# Side-chain replacements in a minibinder against molybdopterin synthase

The starting design was a 94-residue minibinder directed at the catalytic subunit of molybdopterin synthase from Alphaproteobacteria. All structures and binding outcomes described here were computed, and none was measured experimentally.

Target sequence: MADPFDVRLSCEPLDPIAEMARFSLPSSQGAEDGAIASFVGICRGGAHDGERLVALVLEIYRGMTLRSMEEIVATARERFAIGRACVVHRHGRILPGEPIVLVAVAAAHRRAAISAMDYIMDRLKSDAVFWKREETALGSRWIEPTDTDYSDKARW

Starting binder sequence: SAAKTLLRLTGQKEKAAKIVDFFEEEFKKLGFGGPEEANAPEFLARSKEFIDKLVAQAQALKDSVPEPSEEIDALLAKAIDLQERFNAYLARLQ

The two are predicted to dock like this:
């Protein structure tokens, strides 16, 4: 029986269209869904230092990263009336234009689906345990979540 | 702004504390890591790298606050203790 809250890390390129097609298929738990909200994060071409980004590298550590993501989804389940979710986050070397993350949430009502999806993304950007570095023509630089990322989390 | 900076420092402290707790749990279970791959030289080197990063992050957090914080000082001390215990573990594997 498939877990209605599917949280995964992937070293393979994401296919958000295929993921959403699978997420939208009928299931025993999807009979009460009135809304699906989704977000796809895409790797942008600009680095934090203003240089052109060659690659974004997201490092993880064993079960620590996954557990941090699972905790975020578990908290979303407590805060919002949602029935299913899928969170798939890429790790490894990611090129500009490639998907980084998919968050999909199904709920009986629109507001819960959208709010939970937005909440999960705000929490992932600040609280998920990734070690991130940007590669540019000038070299490699480790980066941290921004002040804006933490203030976005604080909205909740 | 000052408010955004405070939110960032609070979030960084909370995340570092969770990372420390994770490594404490791993260290108690099987020394460090899990199955046989946790004792492979490459995984041990990466684990050391991440623990060293944790100490550096906790130190940077301490350096970023305008006044001493007992909570942040304790967090840094825990990270350093974890690092010392991991290094001792590595020495035993030689």
């Amino acid at each position: 029986m498939a877990d209605p809250f599917d949280v995964r890390l992937s070293c393979e390129p994401l296919d958000p269209i295929a993921e959403m097609a699978r997420f939208s298929l009928p299931s025993s738990q999807g009979a009460e869904d009135g809304a699906i909200a989704s977000f796809v994060g895409i790797c942008r071409g600009g680095a934090h230092d203003g240089e052109r980004l060659v690659a974004l590298v997201l490092e993880i550590y064993r079960g620590m990263t996954l557990r941090s993501m699972e905790e975020i989804v578990a908290t979303a389940r407590e805060r919002f009336a949602i029935g299913r979710a899928c969170v798939v986050h890429r790790h490894g070397r990611i090129l500009p234009g490639e998907p980084i993350v998919l968050v999909a949430v199904a709920a009986a009502h629109r507001r819960a689906a959208i709010s939970a999806m937005d909440y999960i993304m705000d929490r992932l950007k600040s609280d998920a345990v990734f070690w991130k570095r940007e590669e540019t023509a000038l070299g490699s630089r480790w980066i941290e979540p921004t002040d804006t990322d933490y203030s976005d989390k604080a909205r909740w | 702004s000052a408010a955004k900076t405070l939110l960032r420092l609070t979030g960084q402290k909370e995340k570092a504390a969770k990372i420390v707790d994770f490594f404490e749990e791993e260290f108690k279970k099987l020394g460090f890591g899990g199955p046989e791959e946790a004792n492979a030289p490459e995984f041990l080197a990466r684990s050391k790298e991440f623990i060293d990063k944790l100490v550096a992050q906790a130190q940077a957090l301490k350096d970023s606050v305008p006044e001493p914080s007992e909570e942040i000082d304790a967090l840094l001390a825990k990270a350093i203790d974890l690092q010392e215990r991991f290094n001792a573990y590595l020495a035993r594997l030689q």

The binder sat on the target through its first two helices. In helix 1, I19, F22 and F23 covered a patch around target Y61, M64 and V129, flanked by salt bridges that included binder R8 with target D147 and binder E25 with target R67. From helix 2, F50 lay against target E59, I60, Y61 and W131.

## Round 1: F22Y/F50Y

When F22Y/F50Y was engineered into the starting design, the target was predicted to find it a tighter partner. Binder F22 had rested on target Y61, G63, M64 and R67. The tyrosine kept M64 and R67, reached S68 and V129, and hydrogen-bonded to E71. Binder Y50 retained target Y61 and W131 and hydrogen-bonded to E59. Hydroxyl-bearing rings may suit a nonpolar patch edged with carboxylates, although this round did not separate the two replacements. Both were carried forward.

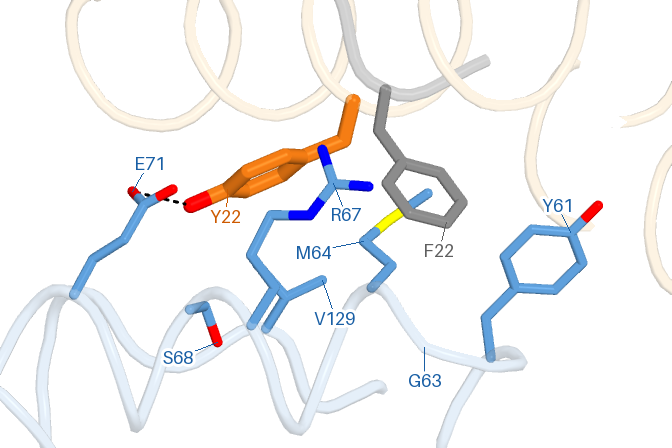
Binder F22Y, with the old side chain in gray, the new one in orange and target residues, including M64, R67 and E71, in blue. In every panel, a dashed line is a polar contact in that particular model; the discussion ignores those that don't recur across predictions.

## Round 2: K4L/Y22K/R46V/K53L

The binder with K4L/Y22K/R46V/K53L was predicted to fall far short of the best design so far. It could not be placed reliably on the target, leaving its contacts unknown. Binder K4 and R46 had only grazed the target, and K53 had leaned on target W142. Losing the well-packed Y22 ring was a plausible cause, but was not isolated.

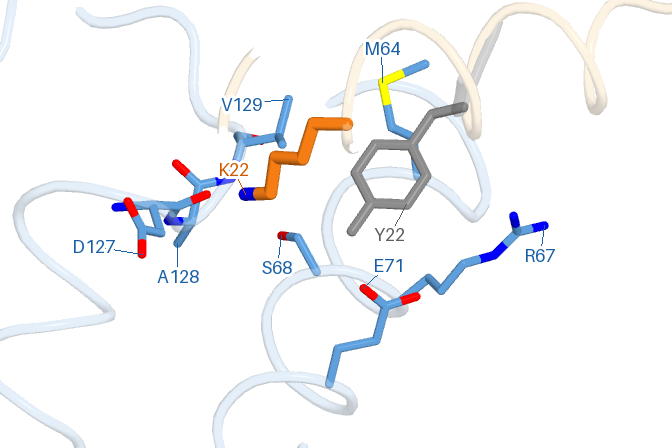
Binder Y22K, superimposed on the earlier design's pose, near target M64, R67 and E71.

## Round 3: E42A

The E42A variant engaged the target more strongly in the prediction than the best design so far did. Neither glutamate nor alanine at this helix 2 position made a lasting target contact. Elsewhere, binder F43 left target R62, and binder S47 lost its hydrogen bond to target Y61. The contacts did not explain the gain. E42A was retained.

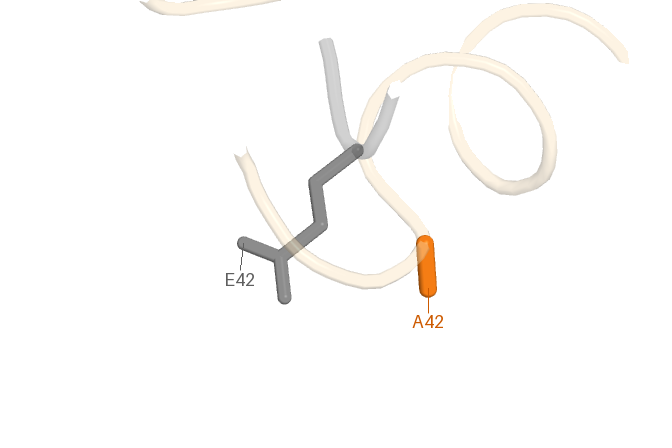
Binder E42A, with no target residue near enough to be shown.

## Round 4: Y22F

With Y22F installed, the binder was computed to be far inferior to the best design so far. Binder Y22, by now without its hydrogen bond to target E71, had lain against target M64 and R67. Phenylalanine kept M64 but exchanged R67 for Y61 and G63. This reversal isolated the value of the hydroxyl, which may help the ring sit at the polar edge of the patch.

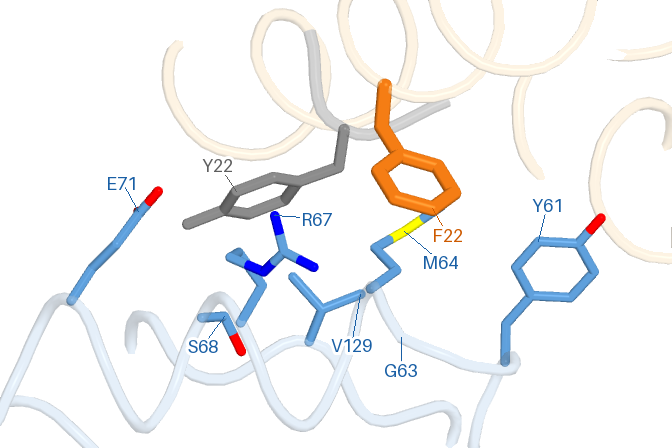
Binder Y22F among target Y61, G63, M64 and R67.

## Round 5: Y22M

Introducing Y22M gave a predicted looser partner than the best design so far. Methionine touched target M64 and R67 just as tyrosine had, so the contacts alone did not account for the decline. A flexible chain may cover this surface less effectively than a rigid, polar-tipped ring. Binder Y22 stayed.

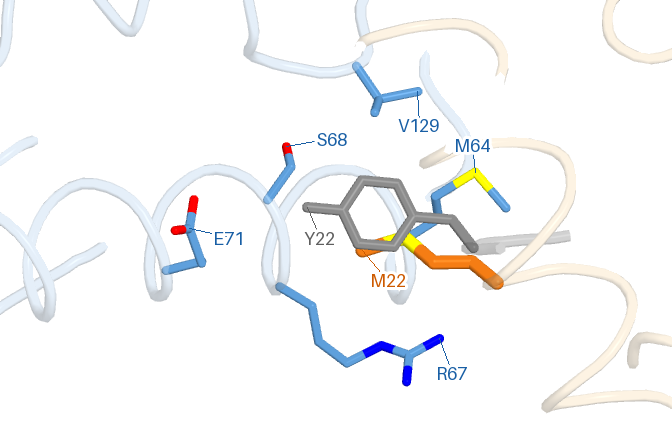
Binder Y22M beside target M64, R67 and V129.

## Round 6: E25W

The binder with E25W was predicted to underperform the best design so far by a wide margin. In helix 1, E25 had formed a salt bridge with target R67, whereas tryptophan simply lay against that arginine. New contacts from binder F43, R46 and S47 to target R62, I60 and Y61, respectively, apparently could not make up for the lost charge pairing.

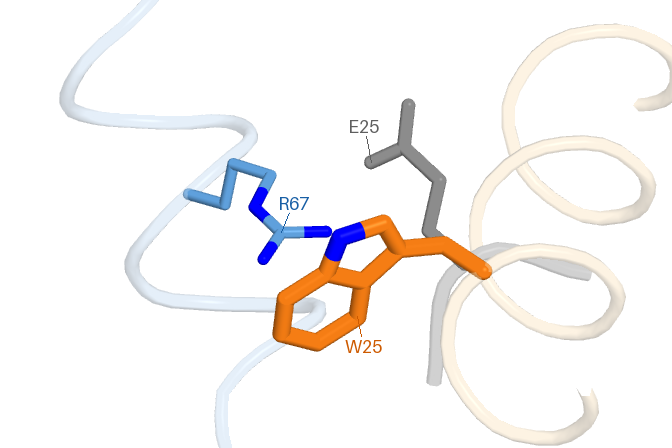
Binder E25W next to target R67.

## Round 7: F23L/K53R

The F23L/K53R variant was modelled as engaging the target far less strongly than the best design so far. Binder L23 kept the phenylalanine's partners, target Y61 and M64. In helix 2, R53 brushed target E144, where lysine had made no persistent contact. The smaller leucine may have filled the nonpolar patch poorly, but neither replacement was examined alone.

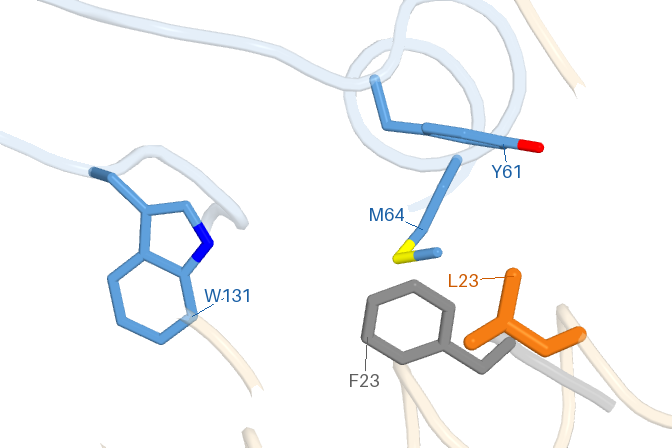
Binder F23L with target Y61, M64 and W131.

## Round 8: L7G/Y22H/G31E/Y50T

With L7G/Y22H/G31E/Y50T installed, predicted binding was much poorer than for the best design so far. No dependable bound arrangement emerged. Binder L7 had contacted target A154, binder Y22 target M64 and R67, and binder Y50 target W131, while the binder's loop residue G31 had no regular partner. Shrinking these packing side chains and putting glycine in a helix could each have contributed.

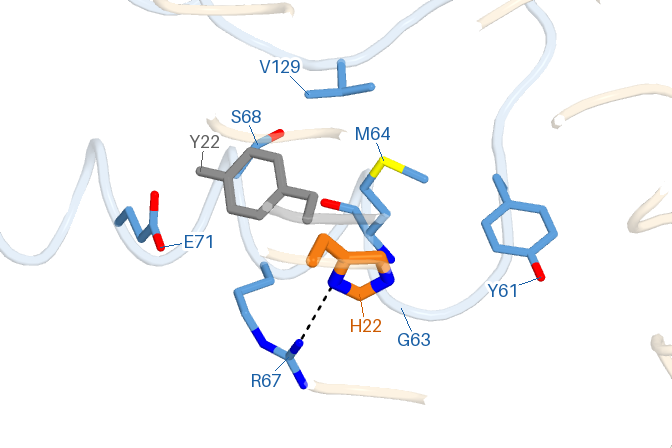
Binder Y22H near target Y61, M64 and R67.

## Round 9: R8E/Y22H/Y50V/Q57R

Once R8E/Y22H/Y50V/Q57R was introduced, the target was expected to find the binder a far looser partner than the best design so far. Its placement was too uncertain to assign contacts. Binder R8 had paired with target D147 and rested on target Y150, so glutamate there may have been repelled. However, binder Y22 and Y50 were also lost, along with the uninvolved Q57, and the effects could not be separated.

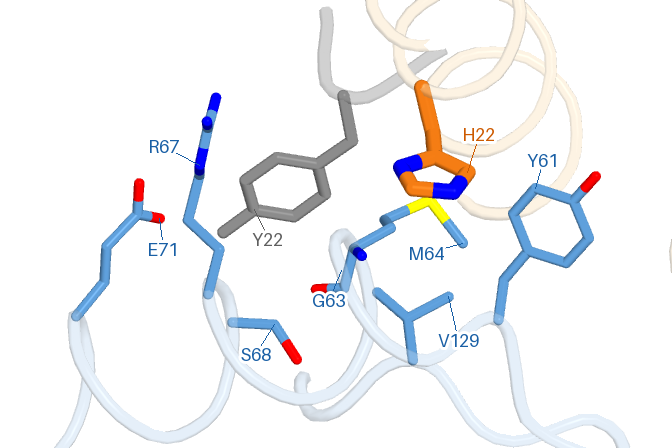
Binder Y22H with target M64, R67, S68 and E71.

## Round 10: K15L/K28D/L30K/S47A

The binder with K15L/K28D/L30K/S47A was predicted to outbind the best design so far. In helix 1, K15 had hydrogen-bonded to the backbone of target A128, while leucine settled against target D127 and V129. Binder positions 28 and 30 lacked stable target contacts before and after, and A47, unlike the serine, lightly touched target W131.

Elsewhere, binder L7 gained target Y150, and the binder's loop engaged, with P35 on target Y61 and E37 hydrogen-bonded to the backbone of target G63. Leucine may suit the partly nonpolar site better than lysine, but the gain could be credited only to the set. All four replacements were carried forward.

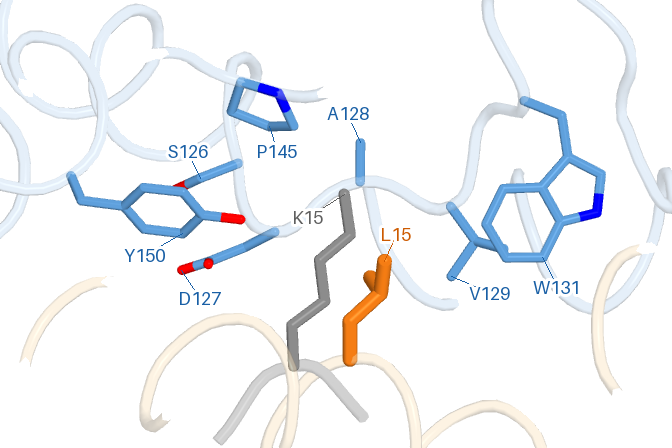
Binder K15L among target S126, D127, A128 and V129.

## Round 11: E14Q

The E14Q variant was computed to engage the target about as strongly as the best design so far. In helix 1, E14 had formed a salt bridge with target K153 while lying near the like-charged target D127. Glutamine hydrogen-bonded to the same lysine, so weaker attraction and relieved repulsion may have cancelled. The replacement was not adopted.

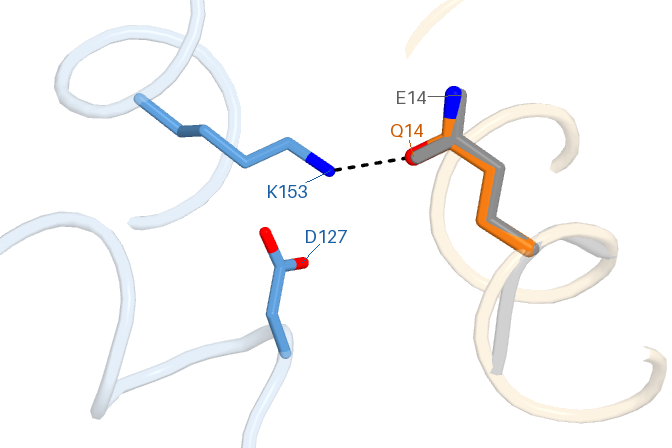
Binder E14Q with target D127 and K153.

## Round 12: A40F

With A40F installed, the binder was predicted to be roughly equivalent to the best design so far. Alanine in helix 2 had only skimmed target Y61, and phenylalanine made fuller contact. However, binder P35 lost that same tyrosine, and binder E37 lost its bond to the backbone of target G63, suggesting an even trade. Alanine was kept.

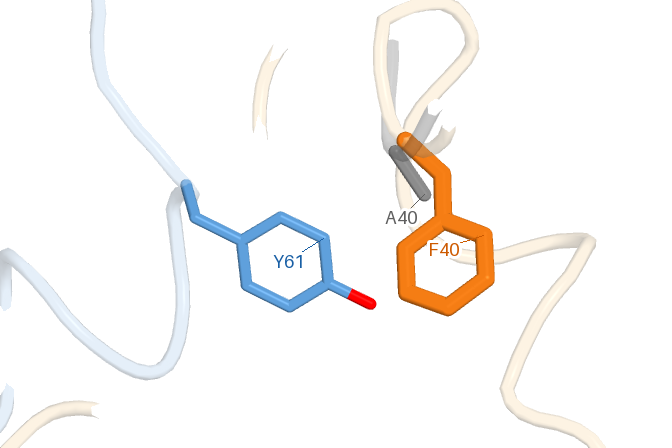
Binder A40F beside target Y61.

## Round 13: K18N/N39L

Engineering in K18N/N39L gave a looser modelled partner than the best design so far. Binder K18 in helix 1 and N39 in the loop had hydrogen-bonded to the backbones of target D127 and I60, respectively. Neither new residue held a target contact, and binder P35 and E37 also lost interactions. Asparagine is shorter than lysine, and a leucine side chain cannot hydrogen-bond. These losses probably outweighed any relief from removing a positive charge near target R123.

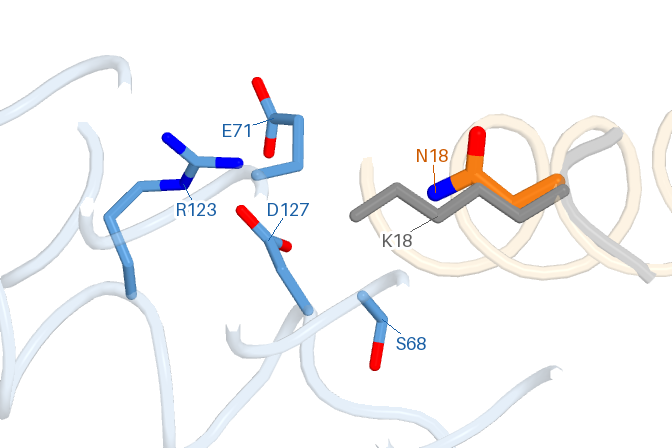
Binder K18N near target E71, R123 and D127.

## Round 14: E25Y

The binder with E25Y greatly underperformed the best design so far in predicted binding. Tyrosine removed the charge that had paired with target R67, and no trustworthy bound structure resulted. Together with E25W, this suggested that an aromatic ring could not stand in for the salt bridge.

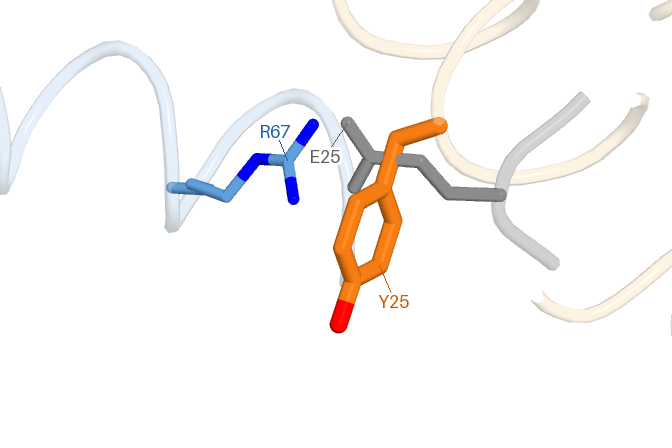
Binder E25Y, overlaid on the earlier design's pose, beside target R67.

## Round 15: L15P

The L15P variant was predicted to engage the target far more weakly than the best design so far. Leucine had rested on target D127 and V129, whereas the proline variant could not be positioned with confidence. Proline lacks a backbone amide hydrogen and probably distorted helix 1, besides removing the leucine's packing.

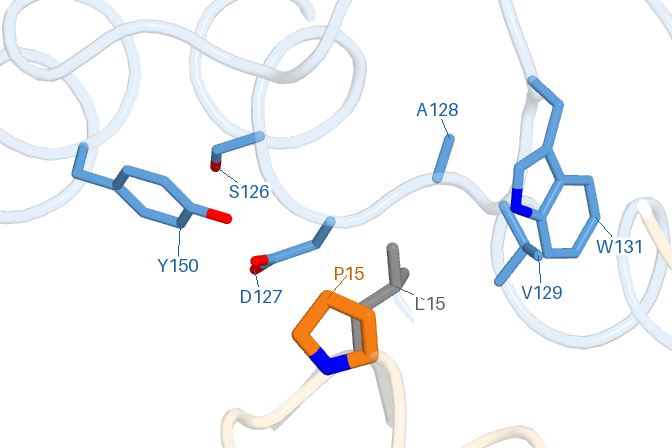
Binder L15P near target D127, A128 and V129.

## The final design: K15L/F22Y/K28D/L30K/E42A/S47A/F50Y

The best design overall came from round 10 and included the replacements from rounds 1 and 3. It was predicted to bind far better than the starting design, with a confidently modelled interface.

Final binder sequence: SAAKTLLRLTGQKELAAKIVDYFEEEFDKKGFGGPEEANAPAFLARAKEYIDKLVAQAQALKDSVPEPSEEIDALLAKAIDLQERFNAYLARLQ

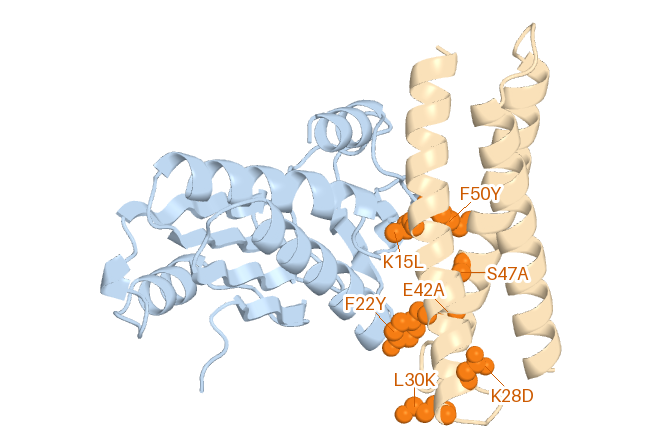
The whole final complex, with the target in pale blue, the binder in pale orange and side chains that differ from the start as orange spheres.

## What the predictions favored

The predictions favored a binder that covered target Y61, M64, V129 and W131 with large nonpolar or aromatic side chains, supplied by binder I19, Y22, F23, F43 and Y50. The evidence was clearest at position 22, where tyrosine surpassed both phenylalanine and methionine. Support for binder L15, F23 and Y50 came only from combined replacements. Binder L7 and R8 extended the interface to target Y150.

Around this core, the predictions favored glutamate at binder position 25, opposite target R67, and polar residues at binder positions 18, 37 and 39 that hydrogen-bonded to the target backbone. Binder position 14 accepted glutamate or glutamine, and position 40 alanine or phenylalanine. Alanine was preferred to glutamate at position 42 despite making no lasting contact.

The predictions argued against aromatic residues at binder position 25, proline at position 15, giving up the backbone hydrogen bonds of K18 and N39 together, and replacing several packing residues at once with smaller or more polar ones.